Mutations in a minibinder against a DUF2188 domain-containing protein

The target was a DUF2188 domain-containing protein from Phenylobacterium.

Target sequence: MAQPVQLEIRVRNGAWILQRDGDDVRPYGHADEAVHDAVRLAHDLIHTGQPAEVRLEAAAGKLIEVDLAEPGRVAGADGGEERSAVVPDRSPSA

Starting binder sequence: MTRLERRVRRYARRLEEQRELRRMAEKIMRGATPRFYRFLRYLGRQLARLSDEDLVDLMESIVENPPEDNRQAYHRYTQFLILKEIFEERNA

Predicted starting complex, target first:
């Protein structure tokens, strides 16, 4: 039985760091980018037969398990953004 | 009122005593982007998988381990609010 690959997202110096089995993979400026990539990578690994888990650092350095059955509902599963991509929301249009 | 509810009230009171975290709360609510709110909803769904005891234990960890800088304070305060909201919704 293969041990699962541990994909962990930690907060360091204002950045979100994706780690794979303890090794830094890459930094992200936004938490959702790190989570999206970690979940996608976990699904890719699992699809190839390699078990994988995703954990996210909560307060006080505690890691919590991420539910892989709910992979992208926050990042893109809400759907409407892709159909109305003409409305930017980065700044007020004042 | 249950034992966990009393703990939540105690930890919420202790968090309010942390003046710097309160200032960051106003900043979080005033300056948050839609992207940040989408992530908070996602984080909330992951935290909602925890038991009530685990939620309260995380709240305890936040108030028992003071932040070392403003960035840490920002993250801890935000997560405390999420944890408390989840707990209160489930025990309403």
């Amino acid at each position: 039985m293969a041990q699962p690959v541990q994909l962990e997202i930690r907060v360091r110096n204002g950045a979100w760091i994706l780690q794979r089995d303890g090794d830094d993979v890459r930094p992200y400026g936004h938490a959702d980018e790190a989570v999206h990539d970690a979940v996608r990578l976990a699904h890719d690994l699992i699809h190839t037969g390699q078990p994988a888990e995703v954990r996210l650092e909560a307060a006080a350095g505690k890691l919590i398990e991420v539910d892989l059955a709910e992979p992208g509902r926050v990042a893109g599963a809400d759907g409407g953004e892709e159909r109305s991509a003409v409305v930017p929301d980065r700044s007020p249009s004042a | 009122m249950t034992r966990l509810e009393r703990r939540v009230r105690r930890y919420a009171r202790r968090l309010e005593e942390q003046r710097e975290l309160r200032r960051m709360a106003e900043k979080i609510m005033r300056g948050a982007t839609p992207r940040f709110y989408r992530f908070l909803r996602y984080l909330g769904r992951q935290l909602a998988r925890l038991s009530d005891e685990d939620l309260v234990d995380l709240m305890e960890s936040i108030v028992e381990n003071p932040p070392e800088d403003n960035r840490q304070a920002y993250h801890r305060y935000t997560q405390f609010l999420i944890l408390k909201e989840i707990f209160e919704e489930r025990n309403a």

Every structure and binding outcome reported here was computed rather than measured.

Round 1. R45→M + Q46→N changed two neighbours in helix 3 of the starting binder. R45 had formed a salt bridge with target E70, and Q46 a hydrogen bond to the backbone of target D67. Predicted affinity fell sharply, and the start remained the running best. The variant could not be placed reliably on the target. Removing the charge or shortening the amide side chain could each have been responsible.

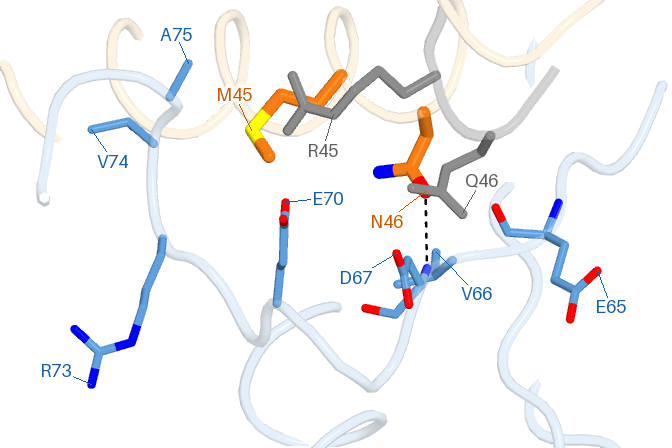
R45→M + Q46→N near target D67 and E70, with old side chains in gray, new ones in orange and target residues in blue. Dashes in these pictures mark polar contacts in a single prediction; some don't hold up in repeat predictions, and the text doesn't count them.

Round 2. R71→L replaced a helix 5 arginine that only grazed target G14. Following this mutation, the complex showed improved predicted binding, and the variant became the running best. L71 packed against target V11, G14, A15 and W16, suggesting that this largely nonpolar patch suited a compact hydrophobic side chain. The binder shifted, gaining hydrogen bonds from its D69 and Q72 to the target backbone while losing helix 3 contacts with target I64, D67 and E70.

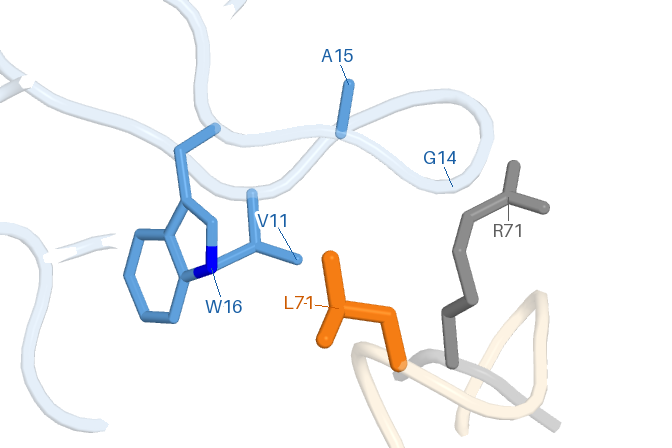
R71→L beside target V11, G14, A15 and W16, with the old binder overlaid on the new pose.

Round 3. R49→K altered a helix 3 residue that formed a salt bridge with target D67. The modelled binder held the target about as tightly as the running best did, and R49 was kept. K49 made no persistent target contact, so the salt bridge probably contributed little.

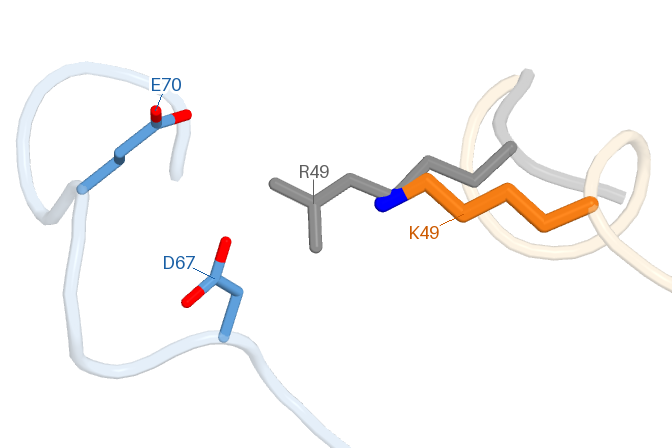
R49→K near target D67 and E70.

Round 4. H75→L replaced a helix 5 histidine that lay against target V11 and W16 and hydrogen-bonded to the backbone of target E57 and A58. The variant was predicted to bind worse and was dropped. Leucine preserved the packing but could not form the hydrogen bonds, which likely explained the decline.

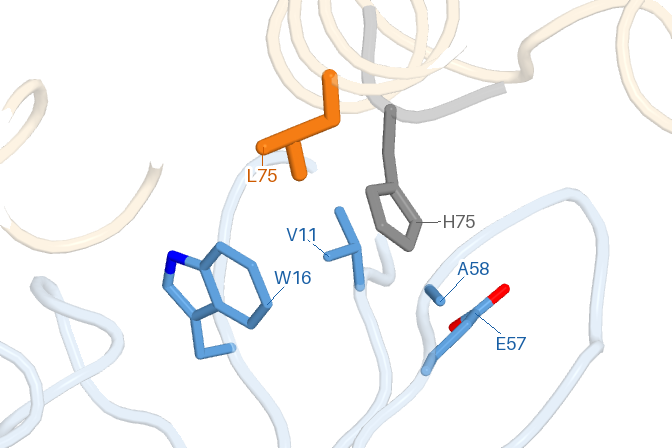
H75→L among target V11, W16, E57 and A58.

Round 5. L43→Y enlarged a helix 3 residue in marginal contact with target L56 and I64. Carrying it, the binder was expected to be far weaker than the running best, and L43 stayed. No dependable binding mode emerged, possibly because the tyrosine ring did not fit the available space.

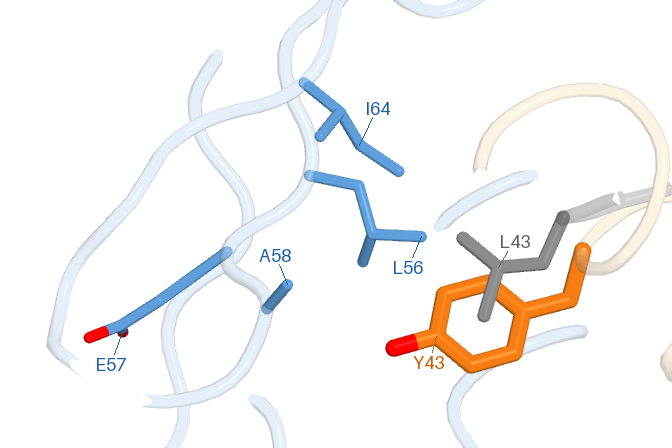
L43→Y near target L56, E57, A58 and I64.

Round 6. Y42→A removed a helix 3 ring that lightly touched target V35, L56, V66 and R73. The computed consequence for complex formation was a large loss, and the mutation was discarded. The binder's placement became uncertain, suggesting that the ring mattered more than its light contacts implied.

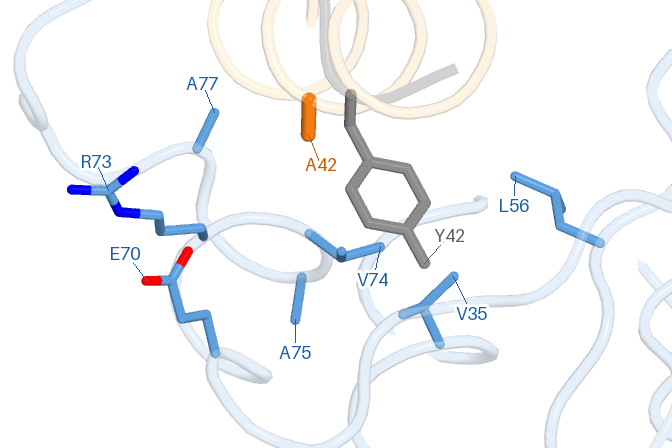
Y42→A near target V35, L56, E70, R73 and V74.

Round 7. Q79→S shortened a helix 5 residue that packed against target A58 and A59 and hydrogen-bonded to their backbone. Predicted affinity rose sharply, and the mutation joined R71→L in the running best. S79 only brushed target A58, and binder H75 lost its hydrogen bond to that residue. However, binder F39 gained packing with target V35, as did binder Y42 and R45 with target E70. The smaller side chain may have let helix 3 settle closer to the target.

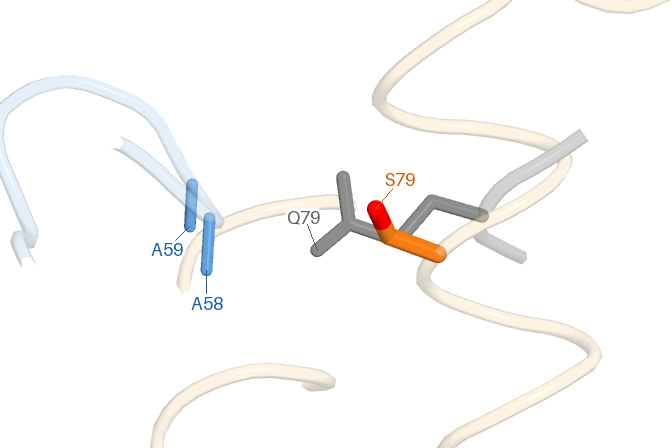
Q79→S beside target A58 and A59.

Round 8. K84→L changed a helix 5 residue with no lasting target contact. The modelled complex showed essentially unchanged binding, and K84 was retained. Leucine did not engage the target either, consistent with a position outside the interface, although binder R45 lost its packing against target E70.

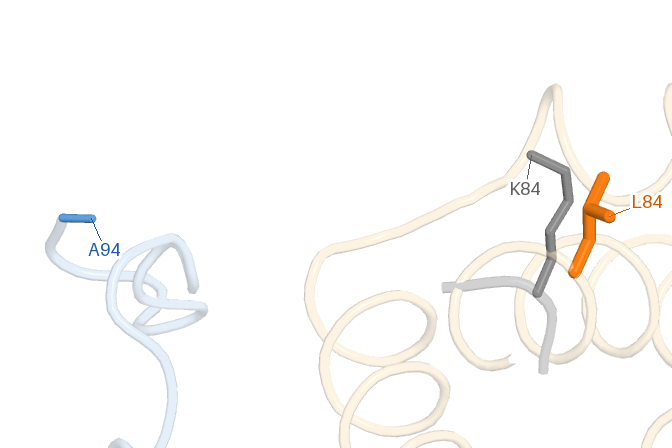
K84→L with target A94.

Round 9. R38→L + N65→F altered a helix 3 residue resting on target A75 and a loop residue resting on target A60. The binder was predicted to hold on about as tightly as the running best, and neither mutation was kept. L38 contacted target G76, while F65 stayed on target A60. The added hydrophobicity apparently brought no net benefit, though opposing effects could have cancelled.

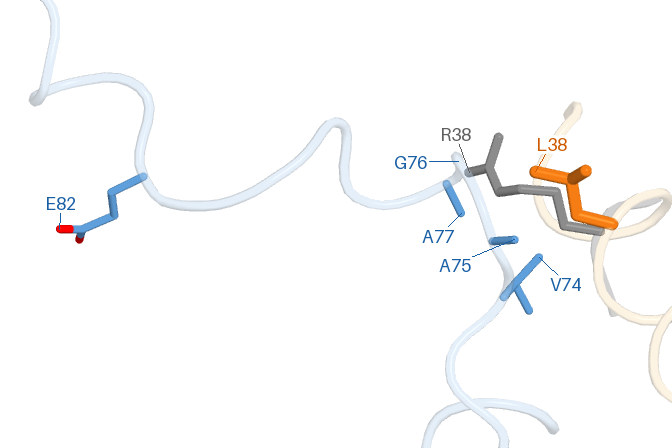
R38→L near target V74, A75 and G76.

Round 10. F39→Y + Y42→V changed two aromatic residues of helix 3. F39 had packed against target A31, D32, V35 and V74, and Y42 against target V35, E70 and V74. The variant bound far worse in the prediction and was set aside. It gave no trustworthy complex, and the effect of the added hydroxyl could not be separated from that of the lost ring.

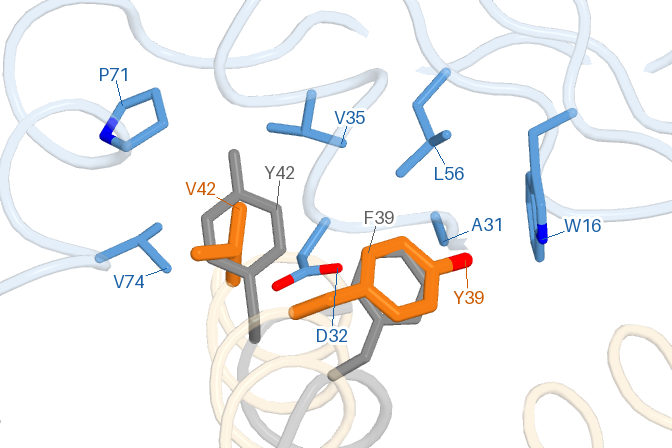
F39→Y + Y42→V near target A31, D32, V35 and V74.

Round 11. Y37→R replaced a helix 3 tyrosine that had no stable contact with the target. With it, the binder was expected to be much weaker than the running best, so Y37 stayed. R37 made no stable contact either, but packing was lost between binder F39 and target V35 and between binder R45 and target E70. The effect was probably indirect, perhaps through the positioning of helix 3.

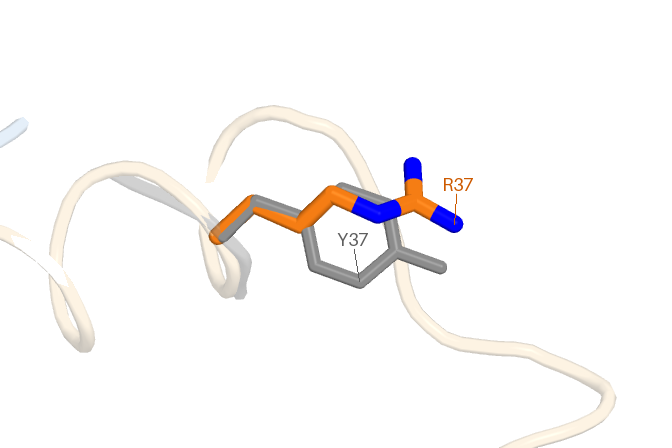
Y37→R with the old binder overlaid on the new pose and no target residue near enough to draw.

Round 12. Y42→V, now alone, replaced the ring lying against target V35, E70 and V74. The result was a large loss in predicted binding, and the running best stood. No reliable pose was found, so this mutation could by itself have accounted for round 10. Like alanine, valine probably lacked the reach of tyrosine, and it is also less favorable in a helix.

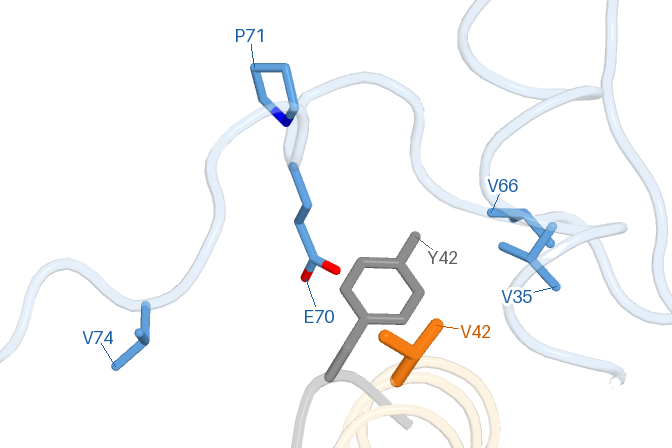
Y42→V near target V35, V66, E70 and V74.

Round 13. Y37→W put a larger aromatic residue at the helix 3 position where tyrosine made no lasting target contact. Computed affinity dropped steeply, and the mutation was rejected. W37 did not engage the target, and although binder S61 gained a hydrogen bond to the backbone of target A60, the same packing disappeared as in round 11. Aromatic character alone therefore seemed unable to replace tyrosine.

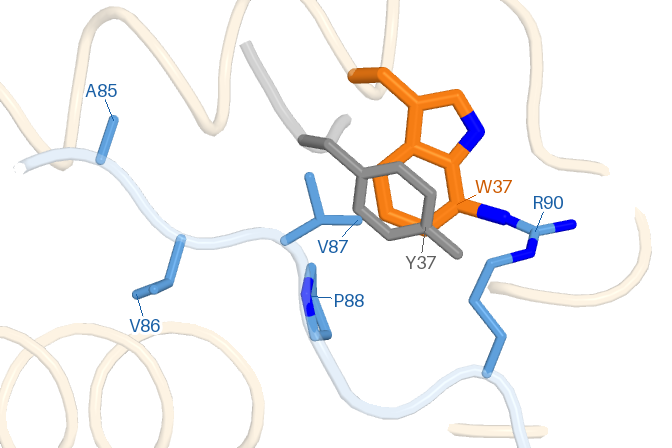
Y37→W with target A85, V86, V87, P88 and R90.

Round 14. Q46→N + H75→T shortened two hydrogen-bonding residues. Q46 had bonded to target E70 and the D67 backbone, while H75 had bonded to the target E57 backbone and lain against target V11 and W16. Predicted binding was severely impaired, and neither mutation was carried forward. The complex could not be modelled with confidence. Either shorter side chain may have fallen out of reach of its partners.

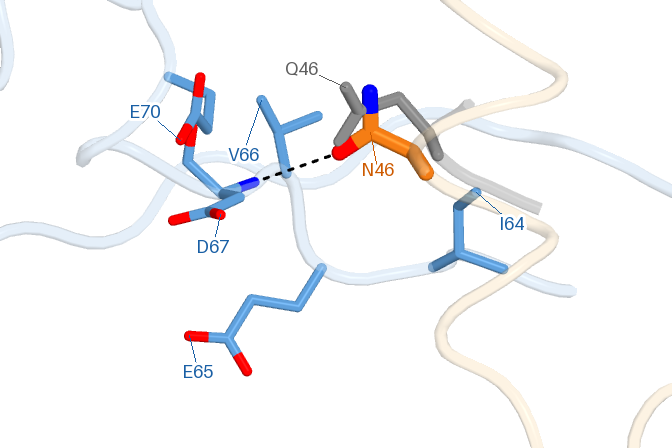
Q46→N near target I64, E65, V66, D67 and E70.

Round 15. F36→D + S79→T changed a helix 3 residue that grazed target H30 and a helix 5 residue that grazed target A58. The modelled binder held the target more tightly, and both mutations entered the running best. In a shifted pose, D36 hydrogen-bonded to target H30 and T79 packed against target A58, while binder Y42 left target V74. A polar partner for the histidine and an extra methyl group against the alanine were both plausible gains, but neither was tested alone.

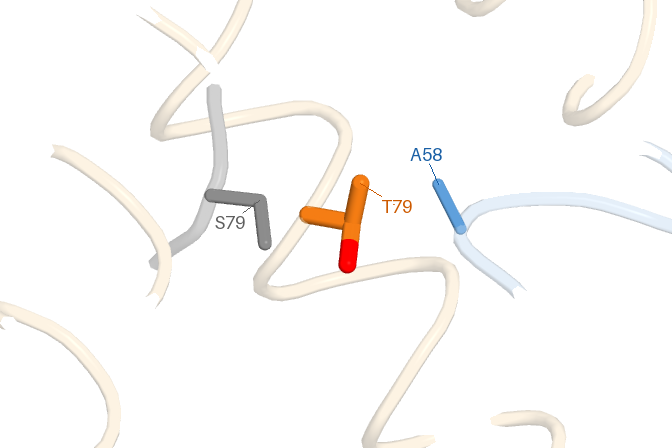
S79→T beside target A58.

Round 16. Q46→N + H75→Y again altered the glutamine bonded to target D67 and E70 and the histidine contacting target V11, W16 and E57. The variant was predicted to bind worse and was not kept. Y75 preserved the histidine's contacts and added packing with target E57 and A58, whereas N46 only skimmed target residues I64 to D67. Binder F39 also traded target D32 and V35 for W16. The lost hydrogen bonds at binder position 46 were a possible cause, although Y75 could not be excluded.

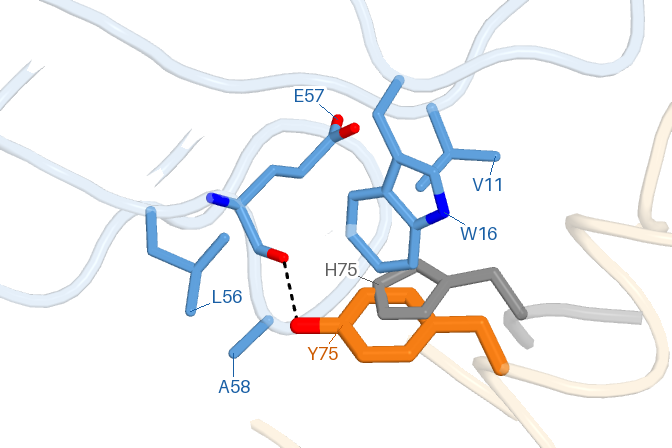
H75→Y among target V11, W16, E57 and A58.

Round 17. F39→L replaced the helix 3 ring seated on target A31, D32 and V35. Carrying it, the binder was expected to be far weaker than the running best, and F39 was retained. L39 reached only target A31, and the pose shifted, costing binder Y42 its contact with target V35 and binder Q46 and R49 their contacts with target D67. The phenyl ring probably anchored this stretch of helix 3.

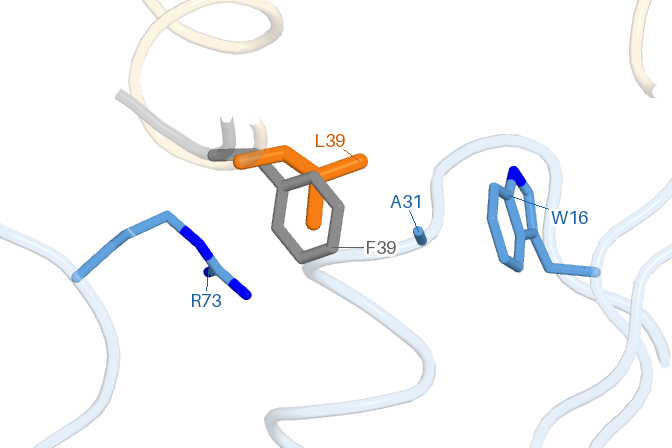
F39→L near target W16, A31 and R73, with the old binder overlaid on the new pose.

The best design overall came from round 15. It differed from the start by F36→D + R71→L + Q79→T and was predicted to bind far better, with a confidently modelled interface.

Final binder sequence: MTRLERRVRRYARRLEEQRELRRMAEKIMRGATPRDYRFLRYLGRQLARLSDEDLVDLMESIVENPPEDNLQAYHRYTTFLILKEIFEERNA

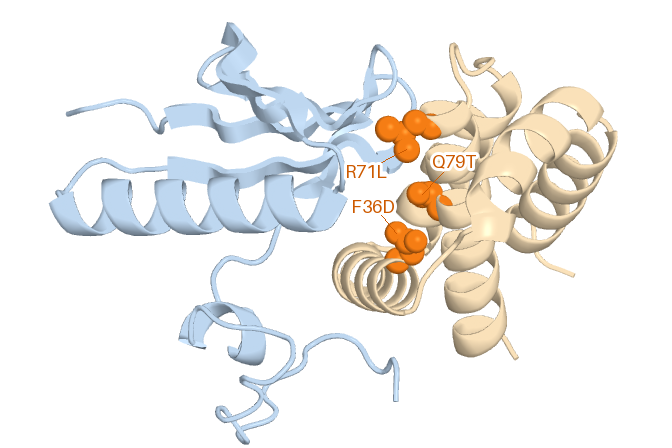
The final complex, with the target in pale blue, the binder in pale orange and side chains that differ from the start as orange spheres.

The predictions favored an interface carried mainly by binder helices 3 and 5. In helix 3, they favored aromatic rings at F39 and Y42, against the target surface around V35. Polar contacts flanked these rings: binder R35 with target D32 and E33, binder D36 with target H30, and binder R45 and Q46 with target E70, although none of these residues was tested singly. In helix 5, they favored a hydrophobic residue at 71 against target V11 and W16, a histidine at 75 that both packed and bonded to the target backbone, and a small serine or threonine at 79 facing target A58. They argued against smaller aliphatic residues at binder positions 39 and 42, tyrosine at 43, leucine at 75, and replacing binder Y37 with arginine or tryptophan, despite its lack of a steady target contact.